The binder covered a mostly helical patch on Stress response regulator protein 1 from Aspergillus, where one helix and a separate loop-and-helix segment present a mixture of hydrophobic and charged side chains. The binder was a nanobody of 118 residues, numbered sequentially here rather than by an antibody scheme.

Target sequence: MHILIVAHSEIDRHLLRKMCERLGCTVSTVDHGPRALDFLSNPCQRPDLILIDVVDPIMSGPQVTHILRTQPPFTTDAKLQNTPIIGLLEWPGTRGLSEDQRFGFSDFISKPARISHLRSQLRFWARKEIIPPAGLHGQPDILMRLRRGHRGPRSRI

Starting nanobody: QVQLVESGGGLVQAGGSLRLSCVVSGSISSMYLMGWYRQAPGKQRELVAAIFSDGFTYYVDSVKGRFTISKDNAKKTVYLQMNSLKPEDTADYFCNLVDLSRNLPGVWGQGTQVTVSS

This is the structural model for those sequences.
């Protein structure tokens, strides 16, 4: 599983990289929003999940996410549009994001990220697999519905 | 049940040196972040330096080249070597530990005062 980490903080990039690698992921890091857009403008660079800091002095996580979800050429890439984007919030999260700022995010993690919470997010989004056509072998449909692009296992903010 | 005890603060002349120590008691995992923070009177607490369990270090710009964070795993101690001290370094210095493998709040020490006279 390939993770893109977008964070201005050198500490955050280091911690998140080490936790993701401990969990068996390969990791790419960039240090601000414009570099994330550069990275993702190459169609050969398609991470399975994006971790992005909400706060960035150059381009905020919400701004990057809005561009990825609404602007060409990103909007024409179905794989990128289905890629989960997880926002990193300042702890204790005393300042909630507005509805507009939450647009395009799949879920959020409060900083400092803990390996157990990160593991839960990675496991949830890794189970985003192709759902079989209806009528195959009578499998219960409720688990398939829970796997489709909805909020992560702990989405309260 | 982790506790942090800072020591090594005191009064020193500008240009002088001090070494702060933070002793960890209790059990910590193999994945942690420790840091030194400082708080001057009337100001917010700010990060000074941090060390990750794997030896990665970070410094704020105002202390780069003057301060060195290090650890001794056998003694469960984190140090802050402060050289070329300036009056603006005067503050209460606090040690902080976050165990990244557990969902527990970070732990703070009670602090040690550093006063740099001109």

The complexes were computer models, and the binding outcomes were predicted from them, not measured. At the start, the binder's CDR1 and CDR2 loops lay along the target helix running from E10 to R22, while CDR3 met the backbone of target R114 and I115. Each design was made from the best one so far, the template, and compared with it. Mutations always refer to the binder.

With P105D in CDR3, the predicted affinity for the target fell. The proline had only grazed target R114, and the aspartate version could not be placed reliably. Proline's rigidity may have helped shape the loop.

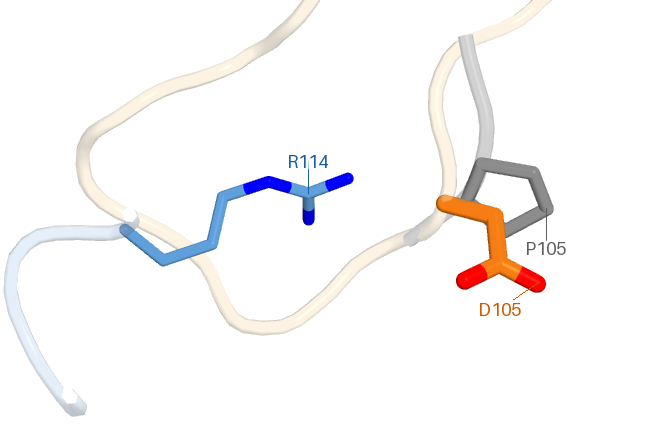
P105D beside target R114, with the old side chain in gray, the new one in orange and target residues in blue. These views use one predicted model apiece and draw its polar contacts as dashes; the text goes by what most predictions agree on, which may be fewer bonds.

Assessed with S30D in CDR1, the binder far outperformed the template in the prediction. Serine had scarcely reached target R22, whereas aspartate formed a salt bridge with it. Pairing that positive charge probably explained the gain, and this design became the template.

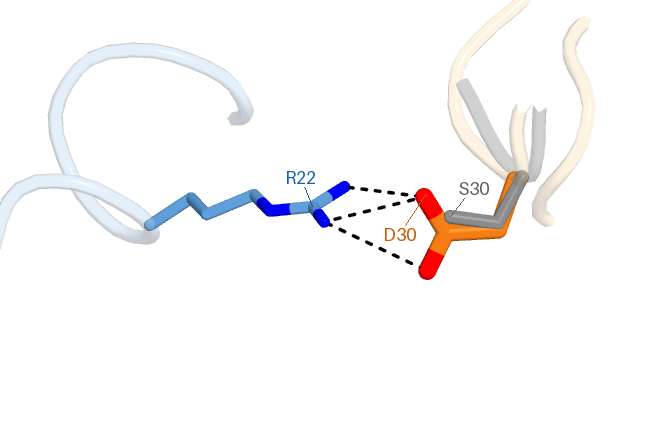
S30D and target R22.

When F52N, Y58V and L100V were modeled together, the complex was greatly destabilized. In CDR2, F52 had rested on target H14, L15 and K18, and Y58 on E10 and I11. In CDR3, L100 had covered target L15 and M19. No dependable pose remained, perhaps because the smaller side chains removed too much hydrophobic surface, though the blame could not be divided.

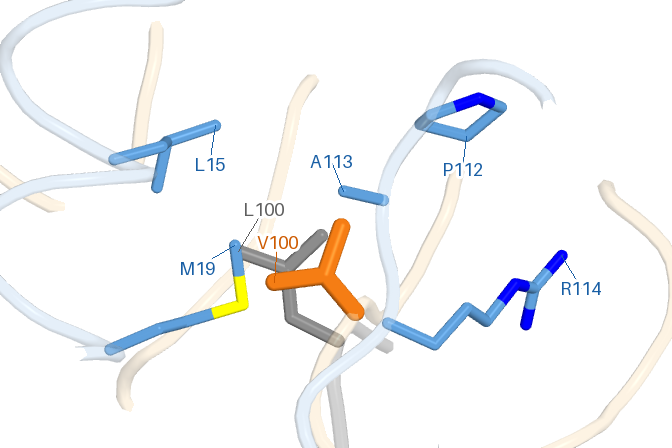
L100V with target L15, M19 and P112 to R114.

In this binder, Y58N boosted predicted binding and was carried forward. Tyrosine had leaned against target E10 and I11, while asparagine kept only the I11 contact. The contacts did not explain the gain, but the aromatic ring was evidently dispensable.

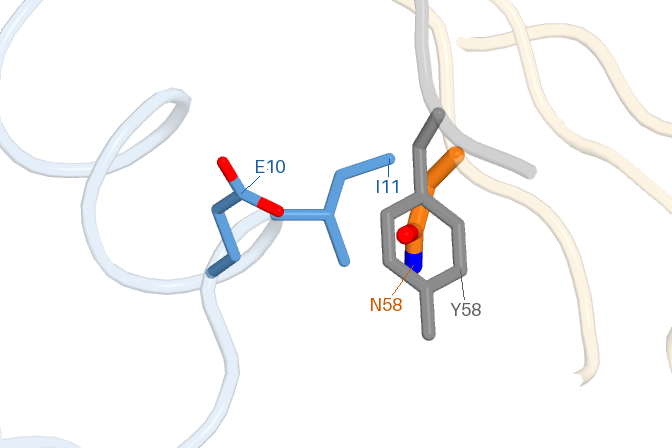
Y58N with target E10 and I11.

According to the prediction, N58I made the binder much worse at holding the target. Isoleucine touched target I11 as asparagine had, while binder L100 lost its contact with target M19. A branched, nonpolar side chain may have sat poorly beside the charged E10, even with a hydrophobic neighbor available.

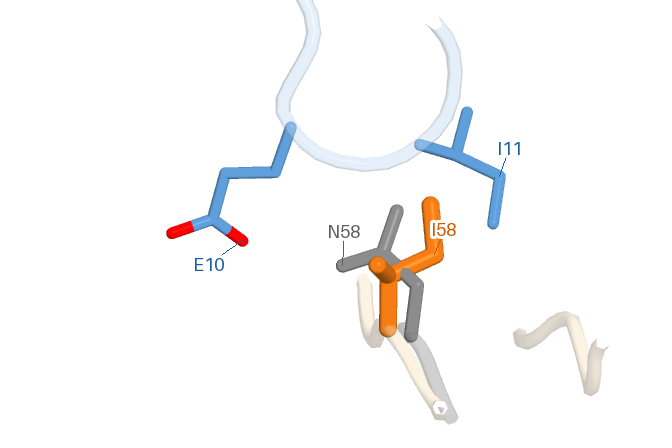
N58I with target E10 and I11.

Together, D54E and N103S pushed predicted binding sharply downward. D54 in CDR2 had made a hydrogen bond to target H14 and a salt bridge with K18, whereas N103 in CDR3 had only brushed target R114, S116 and H117. The new complex had no trustworthy arrangement. Glutamate's extra length might have upset the CDR2 pairing, but neither mutation was tested alone.

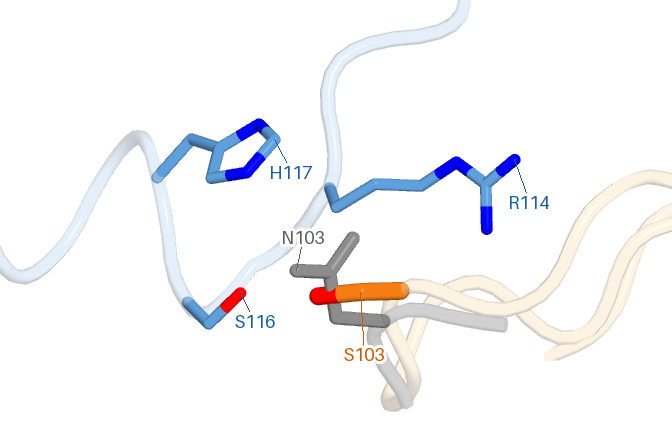
N103S with target R114, S116 and H117.

With M31L in CDR1, predicted affinity stayed about where it was. Methionine had touched target K18, M19, R22 and I115, and leucine kept M19 and I115. Binder V98 and L100 gained contact with target P112, while D54 lost its salt bridge to K18. These shifts may have offset each other, and the template was unchanged.

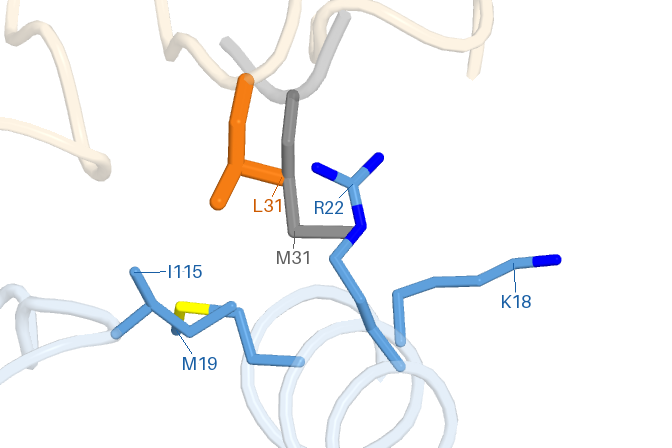
M31L with target K18, M19, R22 and I115.

A design combining M31L, S101D and N103D was predicted to outperform the template, and replaced it. In CDR3, S101 had barely met target I115, but D101 lay against R22 and formed a salt bridge with it. D103 turned a glancing contact into hydrogen bonds with target S116, including its backbone. L31 now rested on target K18 and R22, binder F52 traded K18 for I11, and binder L33 slipped off I11 and L15. Since M31L alone had been neutral, the aspartates were the likelier source of the gain, although their shares were unknown.

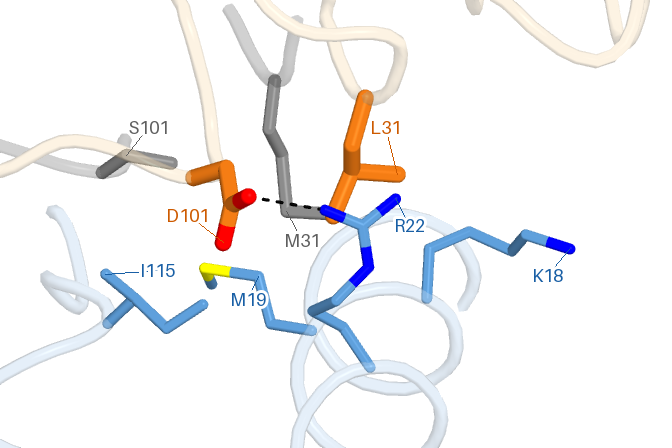
M31L and S101D with target K18, M19, R22 and I115.

When N58D was modeled, the complex was strongly destabilized. In the current template, N58 made a hydrogen bond to target E10. Aspartate kept the I11 contact but put a negative charge beside that glutamate, so repulsion was the likely cause. CDR3 regained backbone hydrogen bonds to target R114, but L31, D101 and D103 each lost some packing.

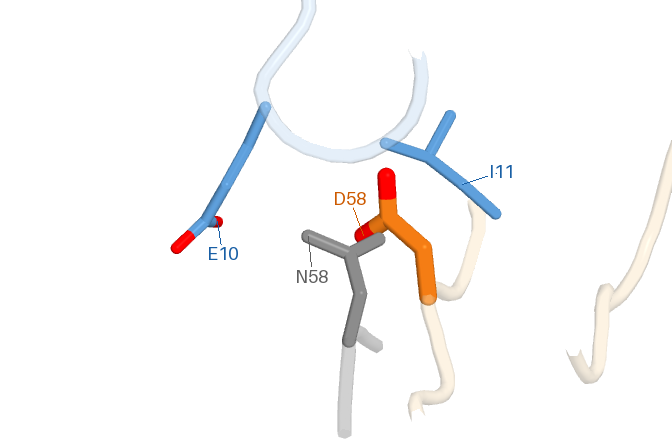
N58D with target E10 and I11.

The CDR3 pair V98R and L104I improved predicted binding, and both were kept. Valine had made no lasting contact, whereas arginine reached the backbone of target A113 with a hydrogen bond. Position 104 had no consistent partner before or after. The new bond was a plausible explanation, though an effect of isoleucine on loop shape could not be excluded.

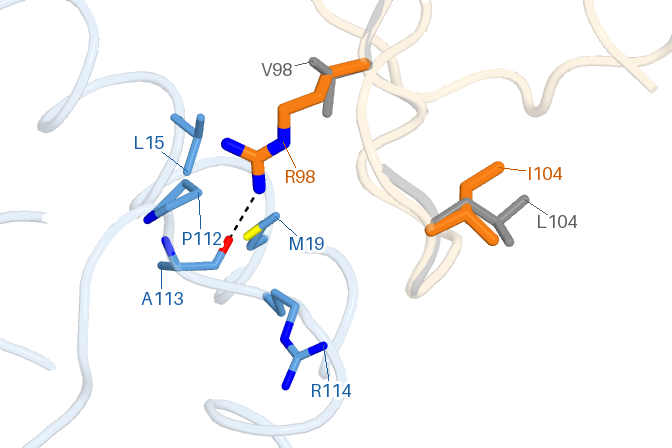
V98R and L104I with target L15, M19 and P112 to R114.

According to the prediction, F56G in CDR2 weakened the binder's hold. The phenylalanine ring had covered target E10 and H14, while glycine hardly touched H14. Binder L47 picked up a contact with target I11, which apparently did not make up for the missing ring.

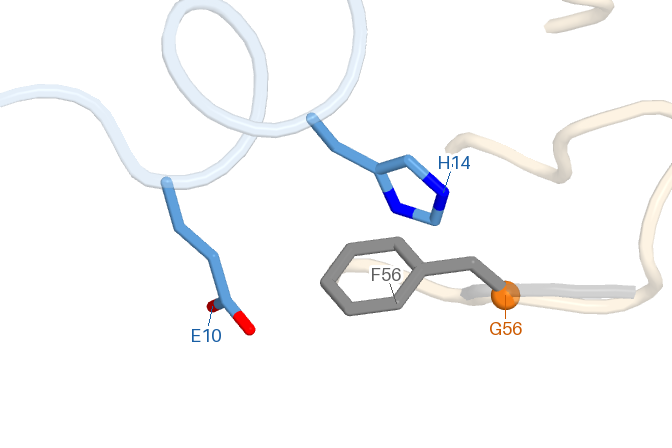
F56G with target E10 and H14.

D30E and L33V, both in CDR1, pushed predicted binding downward. Glutamate preserved the salt bridge with target R22, valine lost leucine's faint contact with I11 and L15, and binder L31 gained contact with M19. These small changes did not clearly account for the decline.

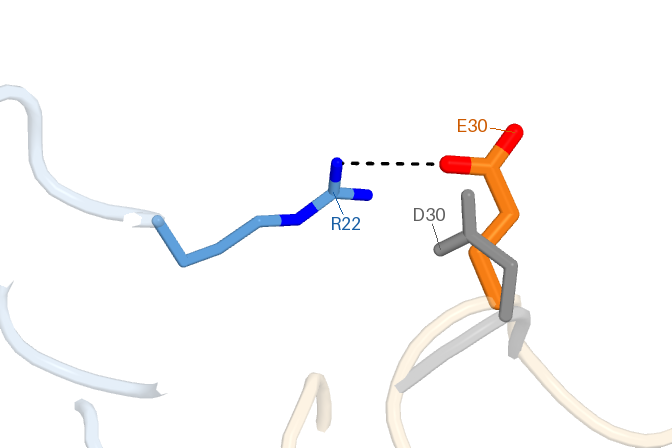
D30E and target R22.

With D101E and D103M, predicted affinity fell steeply. E101 still formed the salt bridge with target R22. Methionine stayed against target S116 but lost the hydrogen bond to it and the contact with R114, and binder L31 came away from K18. The missing polar bond was a reasonable suspect, though the longer acid at 101 could also have contributed.

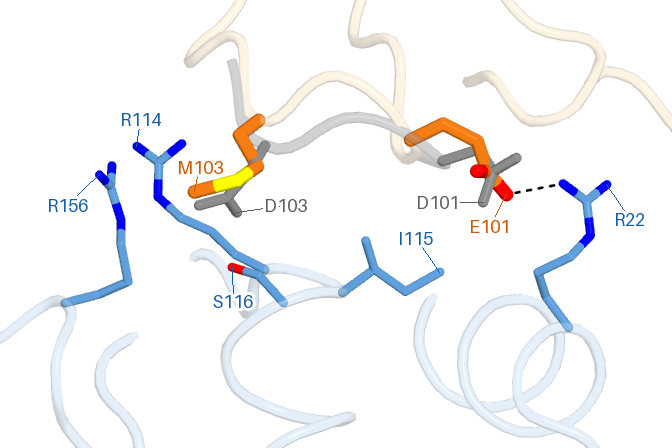
D101E and D103M with target R22, R114, I115, S116 and R156.

Assessed with D30E, L31D and F56H, the binder was predicted to fall far short of the template. D30 had paired with target R22, L31 had lain on K18 and R22, and F56 on E10 and H14. The model could no longer settle on a binding position. More acid near the basic residues was not enough, possibly because nonpolar packing was sacrificed.

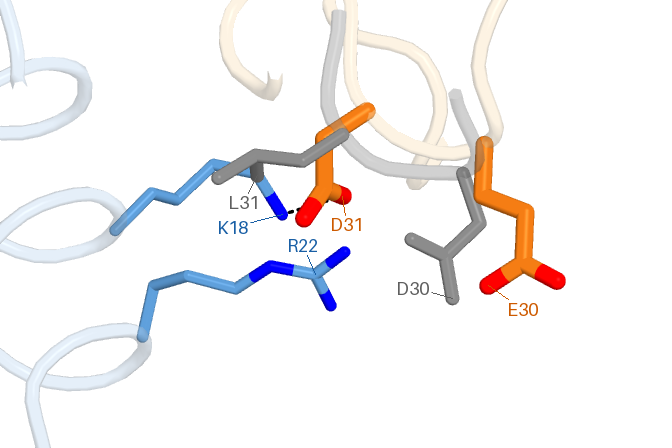
D30E and L31D with target K18 and R22.

When N58S and D103Y were modeled, the complex became much less stable. Serine kept the hydrogen bond to target E10 and packed against E10 and I11. Tyrosine touched target R114 but lost S116 altogether. As with methionine at 103, the S116 hydrogen bond had gone, which cast suspicion on that position without clearing N58S.

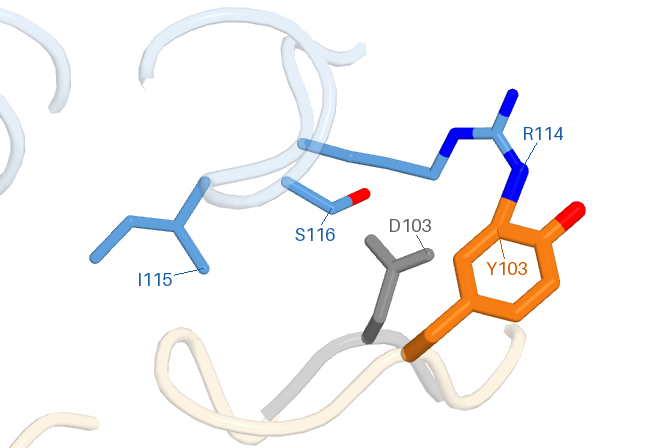
D103Y with target R114, I115 and S116.

In this binder, L31N, D54S and F56L greatly reduced predicted binding. They replaced the leucine on target K18 and R22, the aspartate bonded to H14 and K18, and the ring over E10 and H14. The resulting pose was too uncertain to interpret, so no single loss could be held responsible.

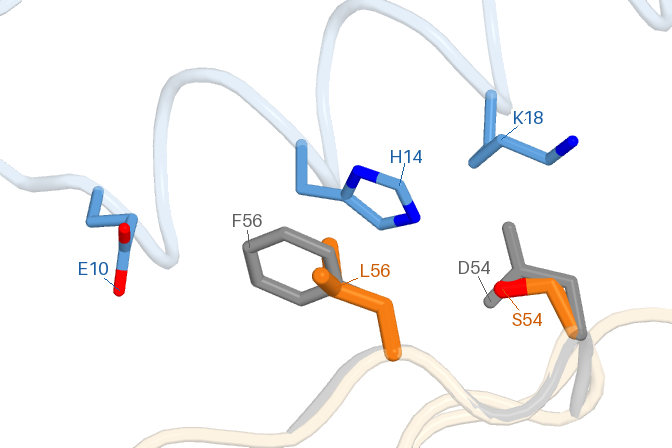
D54S and F56L, laid onto the template's pose, with target E10, H14 and K18.

The best design overall was the one completed by V98R and L104I, which also carried S30D, M31L, Y58N, S101D and N103D. It was predicted to bind far better than the starting nanobody, and its interface was modeled with confidence.

Final nanobody: QVQLVESGGGLVQAGGSLRLSCVVSGSISDLYLMGWYRQAPGKQRELVAAIFSDGFTNYVDSVKGRFTISKDNAKKTVYLQMNSLKPEDTADYFCNLRDLDRDIPGVWGQGTQVTVSS

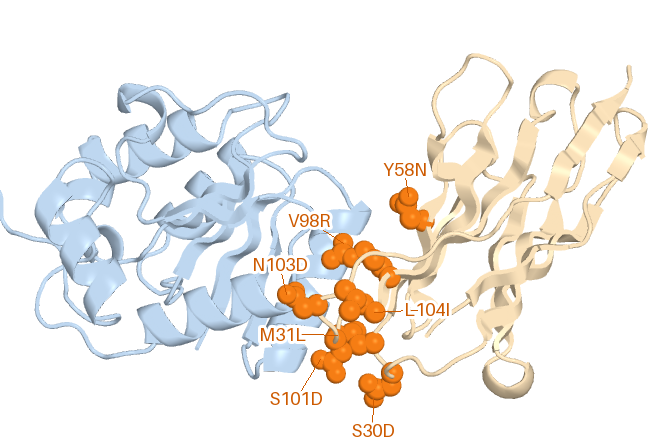
The final complex, with the target in pale blue, the binder in pale orange and side chains that differ from the start as orange spheres.

For this target, the predictions favored short acidic side chains facing the helix's basic residues: aspartate at binder positions 30 and 101 for target R22, and at 54 for K18 and H14. The evidence was clearest at 30. Between these charges, the favored design kept hydrophobic packing, with F52 on target I11, H14 and L15, F56 on E10 and H14, L31 on K18 and R22, and L100 on L15 and M19. Beside target E10, position 58 did best with neutral, polar asparagine. On the other segment, the models favored hydrogen bonds from binder D103 to target S116 and from R98 to the A113 backbone, although neither was tested alone.

The predictions argued against aspartate or isoleucine at 58, stripping the ring from 56, and swapping P105 for aspartate. More tentatively, since these mutations came in groups, they also disfavored lengthening the aspartates to glutamate, putting bulky uncharged residues at 103, and shrinking the hydrophobic side chains or making them polar.